The target was a filamentous hemagglutinin N-terminal domain-containing protein from Pseudomonas.

Target sequence: GSGLSHNKFSDYNVGQQGVILNNATGRTQETQLGGIILGNPNLGGRAANVILNEVNGGSPSQLKGYTEVAGQSAHVIVANPYGVSCNGCGFINTPKATLTTGKPVVRV

Starting antibody Fv: VH: EVQLVQSGAEVKKPGSSVKVSCKASGYTFTKYFMHWVRQAPGQGLEWIGEILPAYGVTKYNQKFKDRATLTVDKSTSTAYMELSSLRSEDTAVYYCARAGPPRFFLYMAVWGQGTLVTVSS VL: DIQMTQSPSSVSASVGDRVTITCKASQSIDDNLAWYQQKPGKSPKLLIYKVGNLQSGVPSRFSDSGSGTDFTLTISSLQPEDFATYFCQQAYELPLTFGGGTKVEIK

Here is the predicted structure of the unmutated complex.
């Protein structure tokens, strides 16, 4: 498909235990943060190249732990016009992470 | 029989650097975080930082971020901690410690034997 | 940083006694706490992690409890091999921080 997974949140925060973004097309997937998890049935056999997390609920995002992409590596974007704070954050299995206050514009 | 075997004791002068090695065996080296912790003589434990060997991602205690460097050599299953600009208060036993399994990666399940680093003028 | 305060700093007890060590966090850490044992000249050894999870090979006389800011480690019947210093560690946020230690001495 487009290679974009576009997720919309009222609030988006990452605690010290971390967050796993499931980009795995197989039945199971090993992860560093959570062990073995089930693959993401919503991918339809195609992993994303970009995972966009758009936050619009009026609170800044606090990223205090790791964000892991399970399965195929993907560019992770966290977009929150109210701010994104990285205090001890990190990214696992991603070629690039973008933290921005800009409003994303998705062009098909 | 997970084992972490560290390099031998070192005596260093102030202003120099030290690099301590930690050779891992008995488990899949790339699957577990490795932590580094130090203990000054007669004192408590102080966390230096962590590294995930599979990706080389690191986090450091802010106290050490300008002086400590954590690296790994995946081909030899060896982790390294380098501390630069040494001072006398850096005299301590330095430990590597393998994390617990996934979901418990912030707990230190297996420890090396420790490496005494003495910094004296 | 989250400060971890242990008490007492030392305790003298007899074999067979019940020993309780406390650990207080400067803010809530939920149940994200571990206990370590360190004998003189040796590395720390993990006893219990994420409150209530006993590490493999650790005797059942060791237990812990607590949530939020106040935690305890209990040795139900002290044995001669339990002569050691005990440390708590919070795993809630970085940097990981340890209590100052409690030395258990056998009378």

Every structure and every effect on binding here was a computed prediction, presumably a reasonable guess but never a measurement.

The first round made the swap L52R in the binder's heavy chain (HC), which, like the light chain (LC), was numbered sequentially. HC Leu52 had rested against target Gln32 and Ile92. Predicted affinity decreased sharply relative to the reference, meaning the best design so far, here the starting one. The variant could not be placed reliably on the target, but a long, charged side chain was probably a poor neighbour for hydrophobic Ile92.

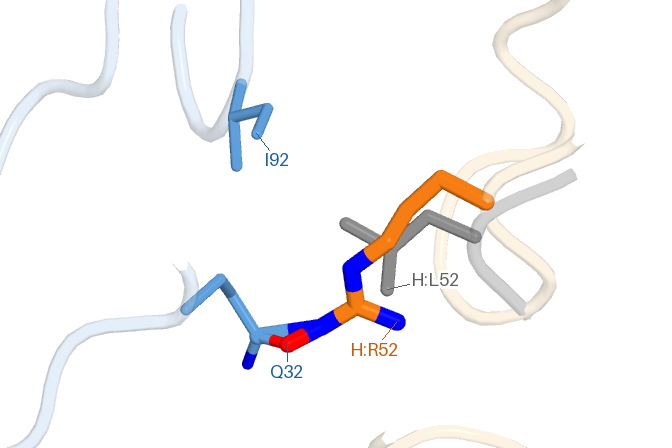
HC L52R beside target Gln32 and Ile92, with the old side chain in gray, the new one in orange and target residues in blue. Dashes in these pictures mark polar contacts in a single prediction; the text goes by what most predictions agree on, which may be fewer bonds.

Round two tried HC F105S, where the phenylalanine had lain against target Gln17, Leu33 and Tyr66. The modelled interaction got far weaker, and no trustworthy binding arrangement emerged. Serine was presumably too small and polar to cover that surface as the ring had.

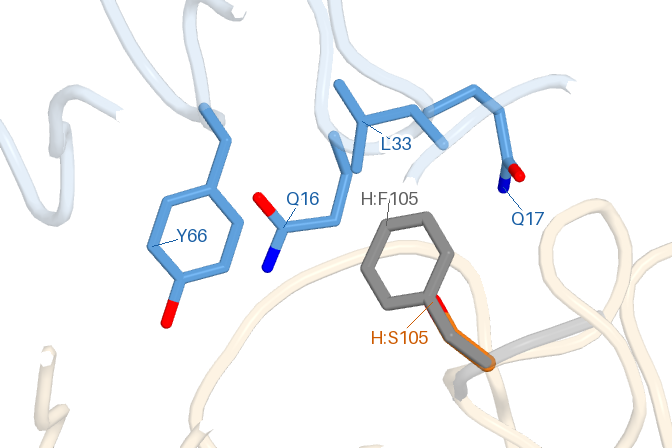
HC F105S laid onto the earlier design's pose, with target Gln16, Gln17, Leu33 and Tyr66.

Round three paired HC L52Y with LC E93S. The leucine had contacted target Gln32 and Ile92, while the glutamate had only grazed target Gln16. This variant was predicted to bind much more weakly, and its placement was uncertain. Tyrosine, like arginine, may have been too large or polar for the leucine's place, although the two swaps were not separated.

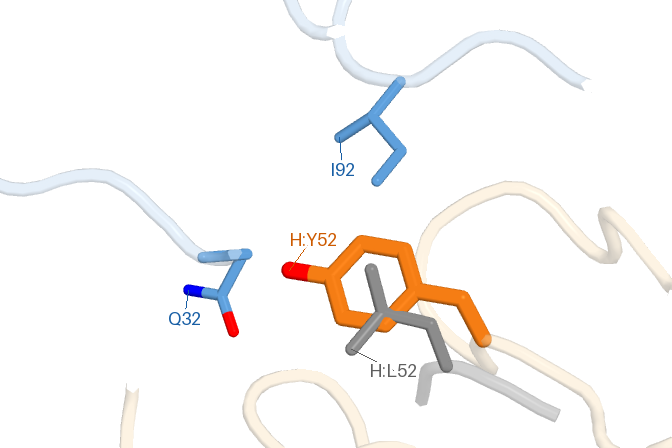
HC L52Y with target Gln32 and Ile92.

Next came HC F33R with LC N32D. HC Phe33 had sat against target Leu33 and Tyr66, and LC Asn32 had brushed target Gln17. Predicted affinity hardly moved, so the starting design remained the reference. The arginine kept only Tyr66, and the aspartate found no lasting partner. HC Arg103 lost its backbone hydrogen bond to target Leu33 and its contact with Gly34. Perhaps in compensation, the HC Thr30 backbone bonded to target Gln32, and HC Leu52 traded Gln32 for Tyr66.

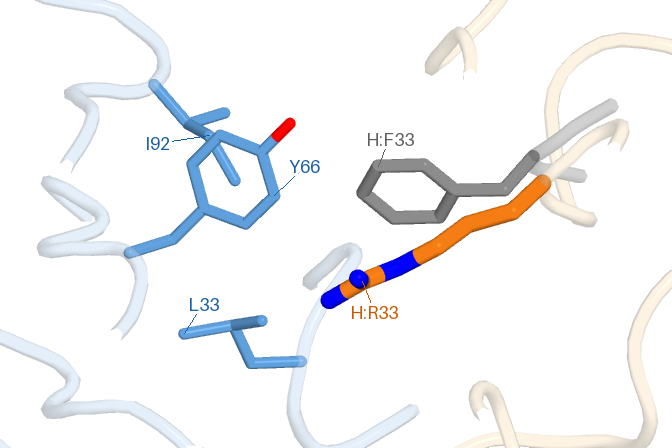
HC F33R with target Leu33, Tyr66 and Ile92.

Round five combined LC Y92E and LC L94R. Both old residues had met target Gln16, the tyrosine faintly and the leucine more closely. Predicted affinity increased, and this design became the reference. LC Glu92 stayed marginal, whereas LC Arg94 lay against Gln16 and hydrogen-bonded with it through side-chain and backbone atoms. Hydrogen-bond donors plausibly suited a loop glutamine better than leucine did, though neither swap was tested alone.

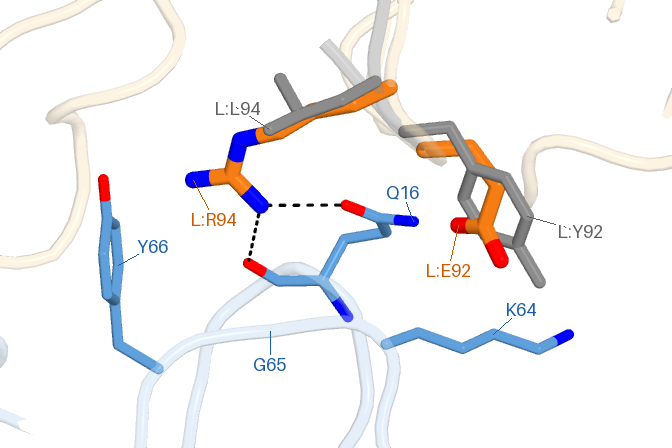
LC L94R and Y92E with target Gln16, Lys64, Gly65 and Tyr66.

In round six, HC T30V and HC T58Q replaced threonines that had skimmed target Gln32 and Tyr66, respectively. The predicted effect was neutral, and neither was kept. The valine had no stable contact, and the glutamine stayed at the edge of Tyr66. Elsewhere, HC Val57 gained target Ile92, possibly offsetting the contacts lost from HC Pro102 to target Gly34 and from HC Phe105 to target Gln17.

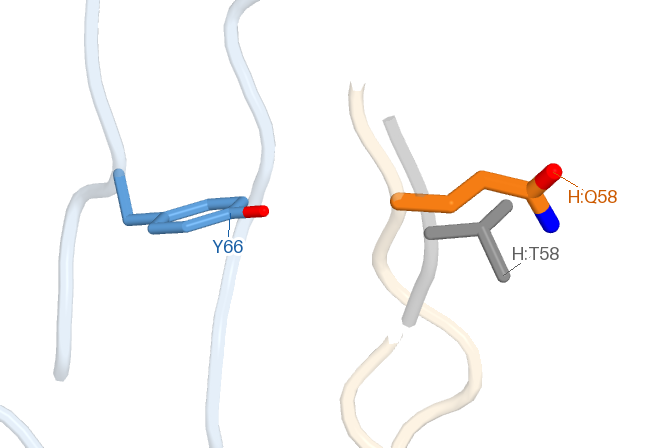
HC T58Q with target Tyr66.

Round seven, HC Y55H, changed a ring that in the reference spanned target Gln32, Ile92 and Asn93. The modelled interaction was about as strong as before, and the tyrosine stayed. Histidine gave up Gln32 but still covered Ile92 and Asn93, suggesting that a smaller ring was enough.

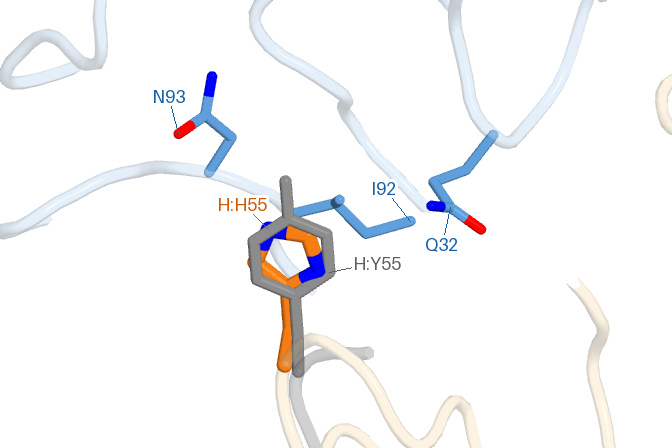
HC Y55H with target Gln32, Ile92 and Asn93.

Round eight brought HC T58V and LC E93Q. The threonine had grazed target Tyr66, and the glutamate by now leaned on target Gln16. Predicted affinity held level, and the reference stood. Both new residues reproduced the old contacts, so the Gln16 contact apparently did not depend on a negative charge.

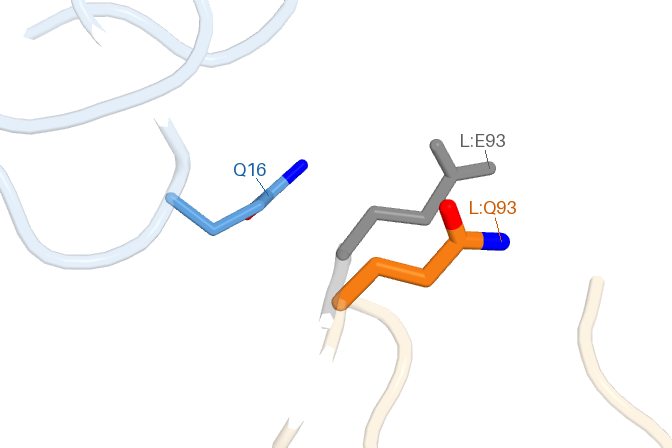
LC E93Q with target Gln16.

The ninth round joined HC T58W to LC E92H, at positions in faint contact with target Tyr66 and Gln16, respectively. The variant was predicted to bind about as tightly as the reference and was set aside. Even tryptophan only brushed Tyr66, while histidine grazed target Gln16 and Gln17. HC Val57 gained target Ile92, and HC Pro102 lost target Gly34. Both swapped positions seemed too peripheral to matter much.

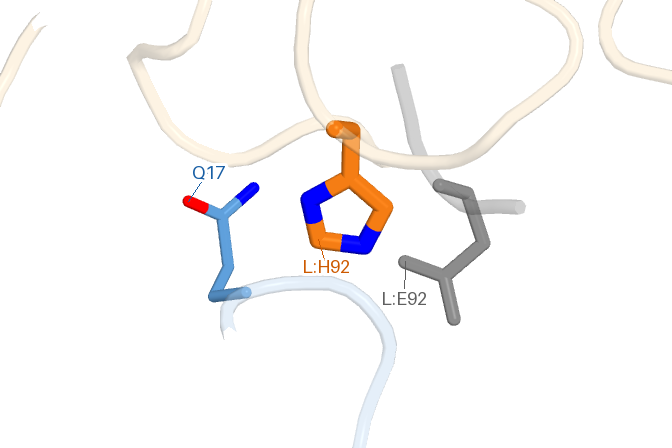
LC E92H with target Gln17.

Round ten made HC L106D, where the leucine had lightly touched target Gln16 and Gln17. The predicted effect was negative, and the swap was dropped. Aspartate kept just a slight contact with Gln16, and the losses spread: HC Phe33, Pro102 and Phe105 let go of target Leu33, Gly34 and Gln17, respectively. The leucine may have supported the shape of the CDR-H3 loop in a way that a short, charged side chain could not.

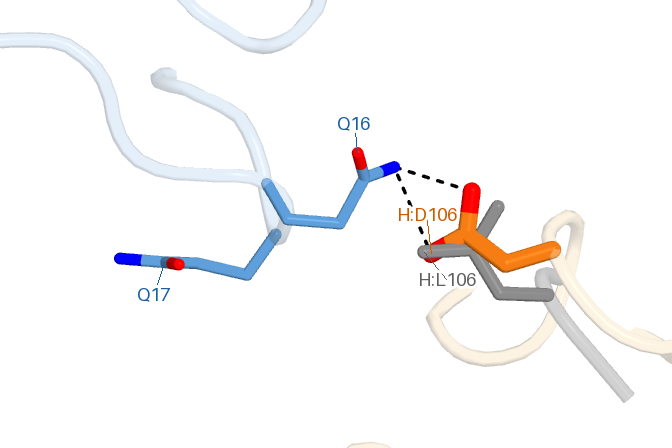
HC L106D with target Gln16 and Gln17.

In round eleven, LC E93H replaced the glutamate lying against target Gln16. Predicted affinity was essentially unchanged, and the glutamate remained. Histidine made only glancing contact with Gln16, implying that close packing from this position was worth little.

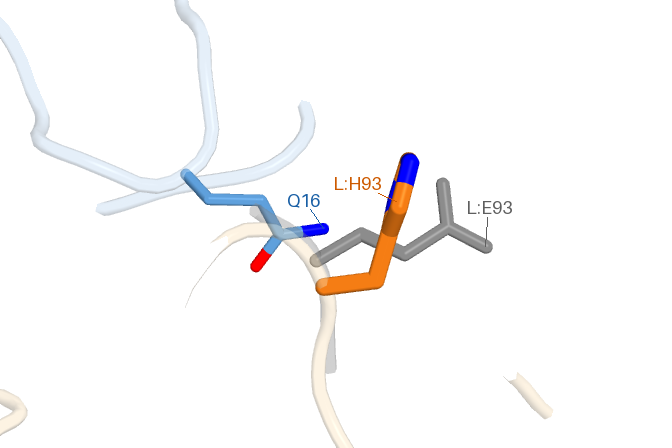
LC E93H with target Gln16.

Round twelve put HC E50Y together with HC L106Q. The glutamate had hydrogen-bonded to target Tyr66, and the leucine had skirted target Gln16 and Gln17. Predicted affinity decreased steeply, and both were discarded. With no dependable structure, the cause stayed open. A bulky ring might have crowded Tyr66 while removing its hydrogen-bond partner, or a polar residue at HC 106 might have unsettled the loop.

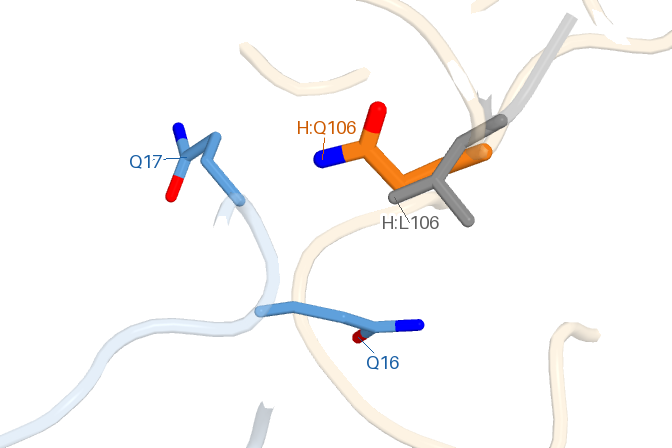
HC L106Q with target Gln16 and Gln17.

Round thirteen tested LC E92L, at the fringe of target Gln16. The modelled interaction got neither stronger nor weaker, leaving the reference in place. Leucine merely brushed target Gln16 and Gln17. Glutamate, histidine and leucine had now fared alike here, probably because none engaged the target closely.

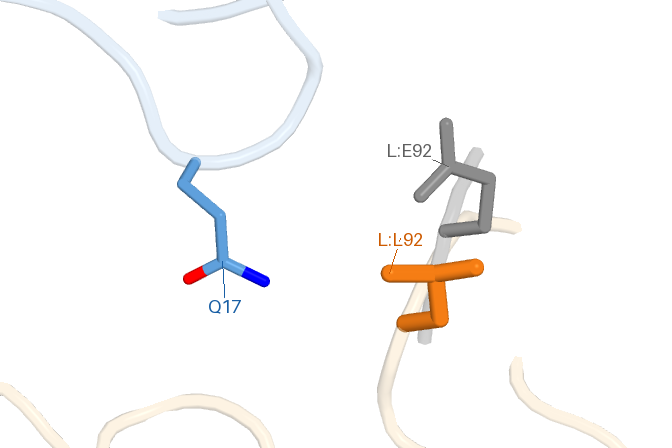
LC E92L with target Gln17.

Round fourteen turned to HC K59Q. The lysine had stretched along target Tyr66 and hydrogen-bonded to the backbones of target Gly88 and Cys89. This variant was predicted to bind more tightly and took over as the reference. Glutamine nestled against Tyr66 and Gly88 and kept the bond to Cys89. Meanwhile, LC Ala91 lost a backbone hydrogen bond to target Gln17, LC Glu93 lost its packing with target Gln16, and LC Arg94 lost its bond to the Gln16 backbone. The contacts alone did not explain the gain, but a neutral side chain may have been cheaper to shield from water than a charged one.

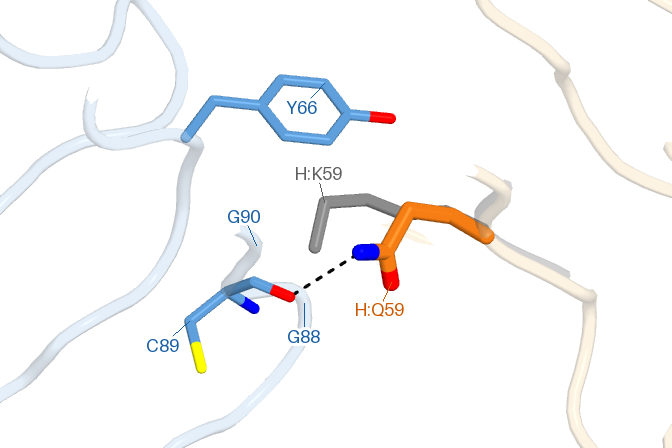
HC K59Q with target Tyr66, Gly88, Cys89 and Gly90.

Round fifteen coupled HC Q59I with LC K50Y. The glutamine had engaged target Tyr66, Gly88 and Cys89, whereas LC Lys50 had no consistent target contact. The modelled interaction got stronger, and both swaps were carried forward. Isoleucine, with no side-chain hydrogen bond to offer, fitted against Tyr66, Gly88 and Cys89, while LC Tyr50 remained without a steady partner. New hydrogen bonds joined the HC Arg103 backbone to target Gln17, and LC Arg94 to the backbone of target Lys64. Nonpolar packing was a likely reason, though an indirect contribution from LC Tyr50 could not be excluded.

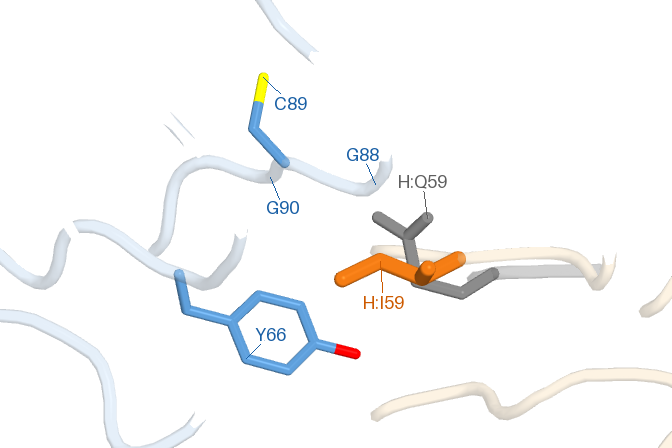
HC Q59I with target Tyr66, Gly88, Cys89 and Gly90.

Round sixteen made HC I59K, replacing the isoleucine that sat on target Tyr66, Gly88 and Cys89. The predicted effect was strongly negative, so isoleucine stayed. Lysine lay along Tyr66 and bonded to the Gly88 backbone. Both hydrogen bonds gained in the previous round disappeared, as did the packing of HC Leu106 against target Gln16, although LC Glu93 and Arg94 regained contacts with that glutamine. This lone swap supported the inference that the patch preferred nonpolar packing to a charged hydrogen-bond donor.

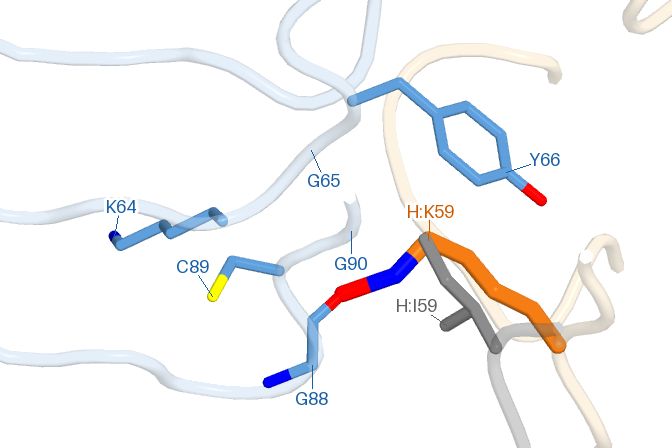
HC I59K with target Lys64, Gly65, Tyr66, Gly88, Cys89 and Gly90.

The best design overall came from round fifteen. It carried HC K59I and LC K50Y, Y92E and L94R, and was predicted to bind far more tightly than the start, with a confidently modelled interface.

Final sequence: VH: EVQLVQSGAEVKKPGSSVKVSCKASGYTFTKYFMHWVRQAPGQGLEWIGEILPAYGVTIYNQKFKDRATLTVDKSTSTAYMELSSLRSEDTAVYYCARAGPPRFFLYMAVWGQGTLVTVSS VL: DIQMTQSPSSVSASVGDRVTITCKASQSIDDNLAWYQQKPGKSPKLLIYYVGNLQSGVPSRFSDSGSGTDFTLTISSLQPEDFATYFCQQAEERPLTFGGGTKVEIK

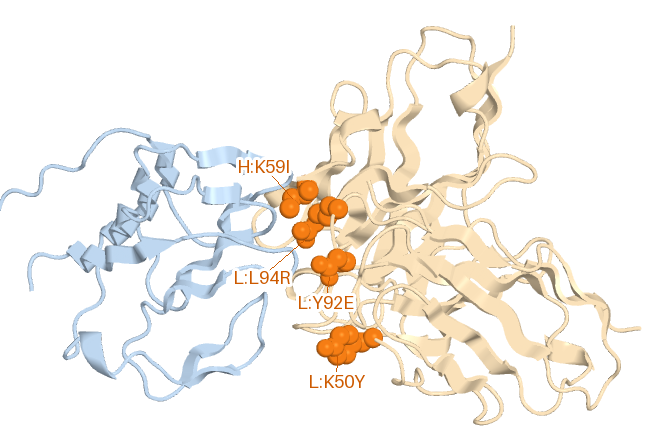
The whole final complex, with the target in pale blue, the binder in pale orange and side chains that differ from the start as orange spheres.

What, then, did this target want from a binder? The predictions favored hydrophobic side chains around its Leu33, Tyr66 and Ile92: an aromatic ring at HC 105, leucine at HC 52, and an uncharged residue at HC 59, with isoleucine in the best design. They also favored leucine at HC 106, apparently as loop support. Polar contacts surrounded this core, including a salt bridge from HC Lys31 to target Glu30 and hydrogen bonds from HC Glu50 to target Tyr66, from the HC Arg103 backbone to target Gln17 and Leu33, and from LC Arg94 to the target Lys64 backbone, though none was tested in isolation.

HC 30, 33, 55 and 58 and LC 32, 92 and 93 accepted swaps with little predicted change. The predictions counted against arginine and probably other bulky residues at HC 52, a small polar residue at HC 105, lysine at HC 59, aspartate at HC 106, and the pairing of tyrosine at HC 50 with glutamine at HC 106.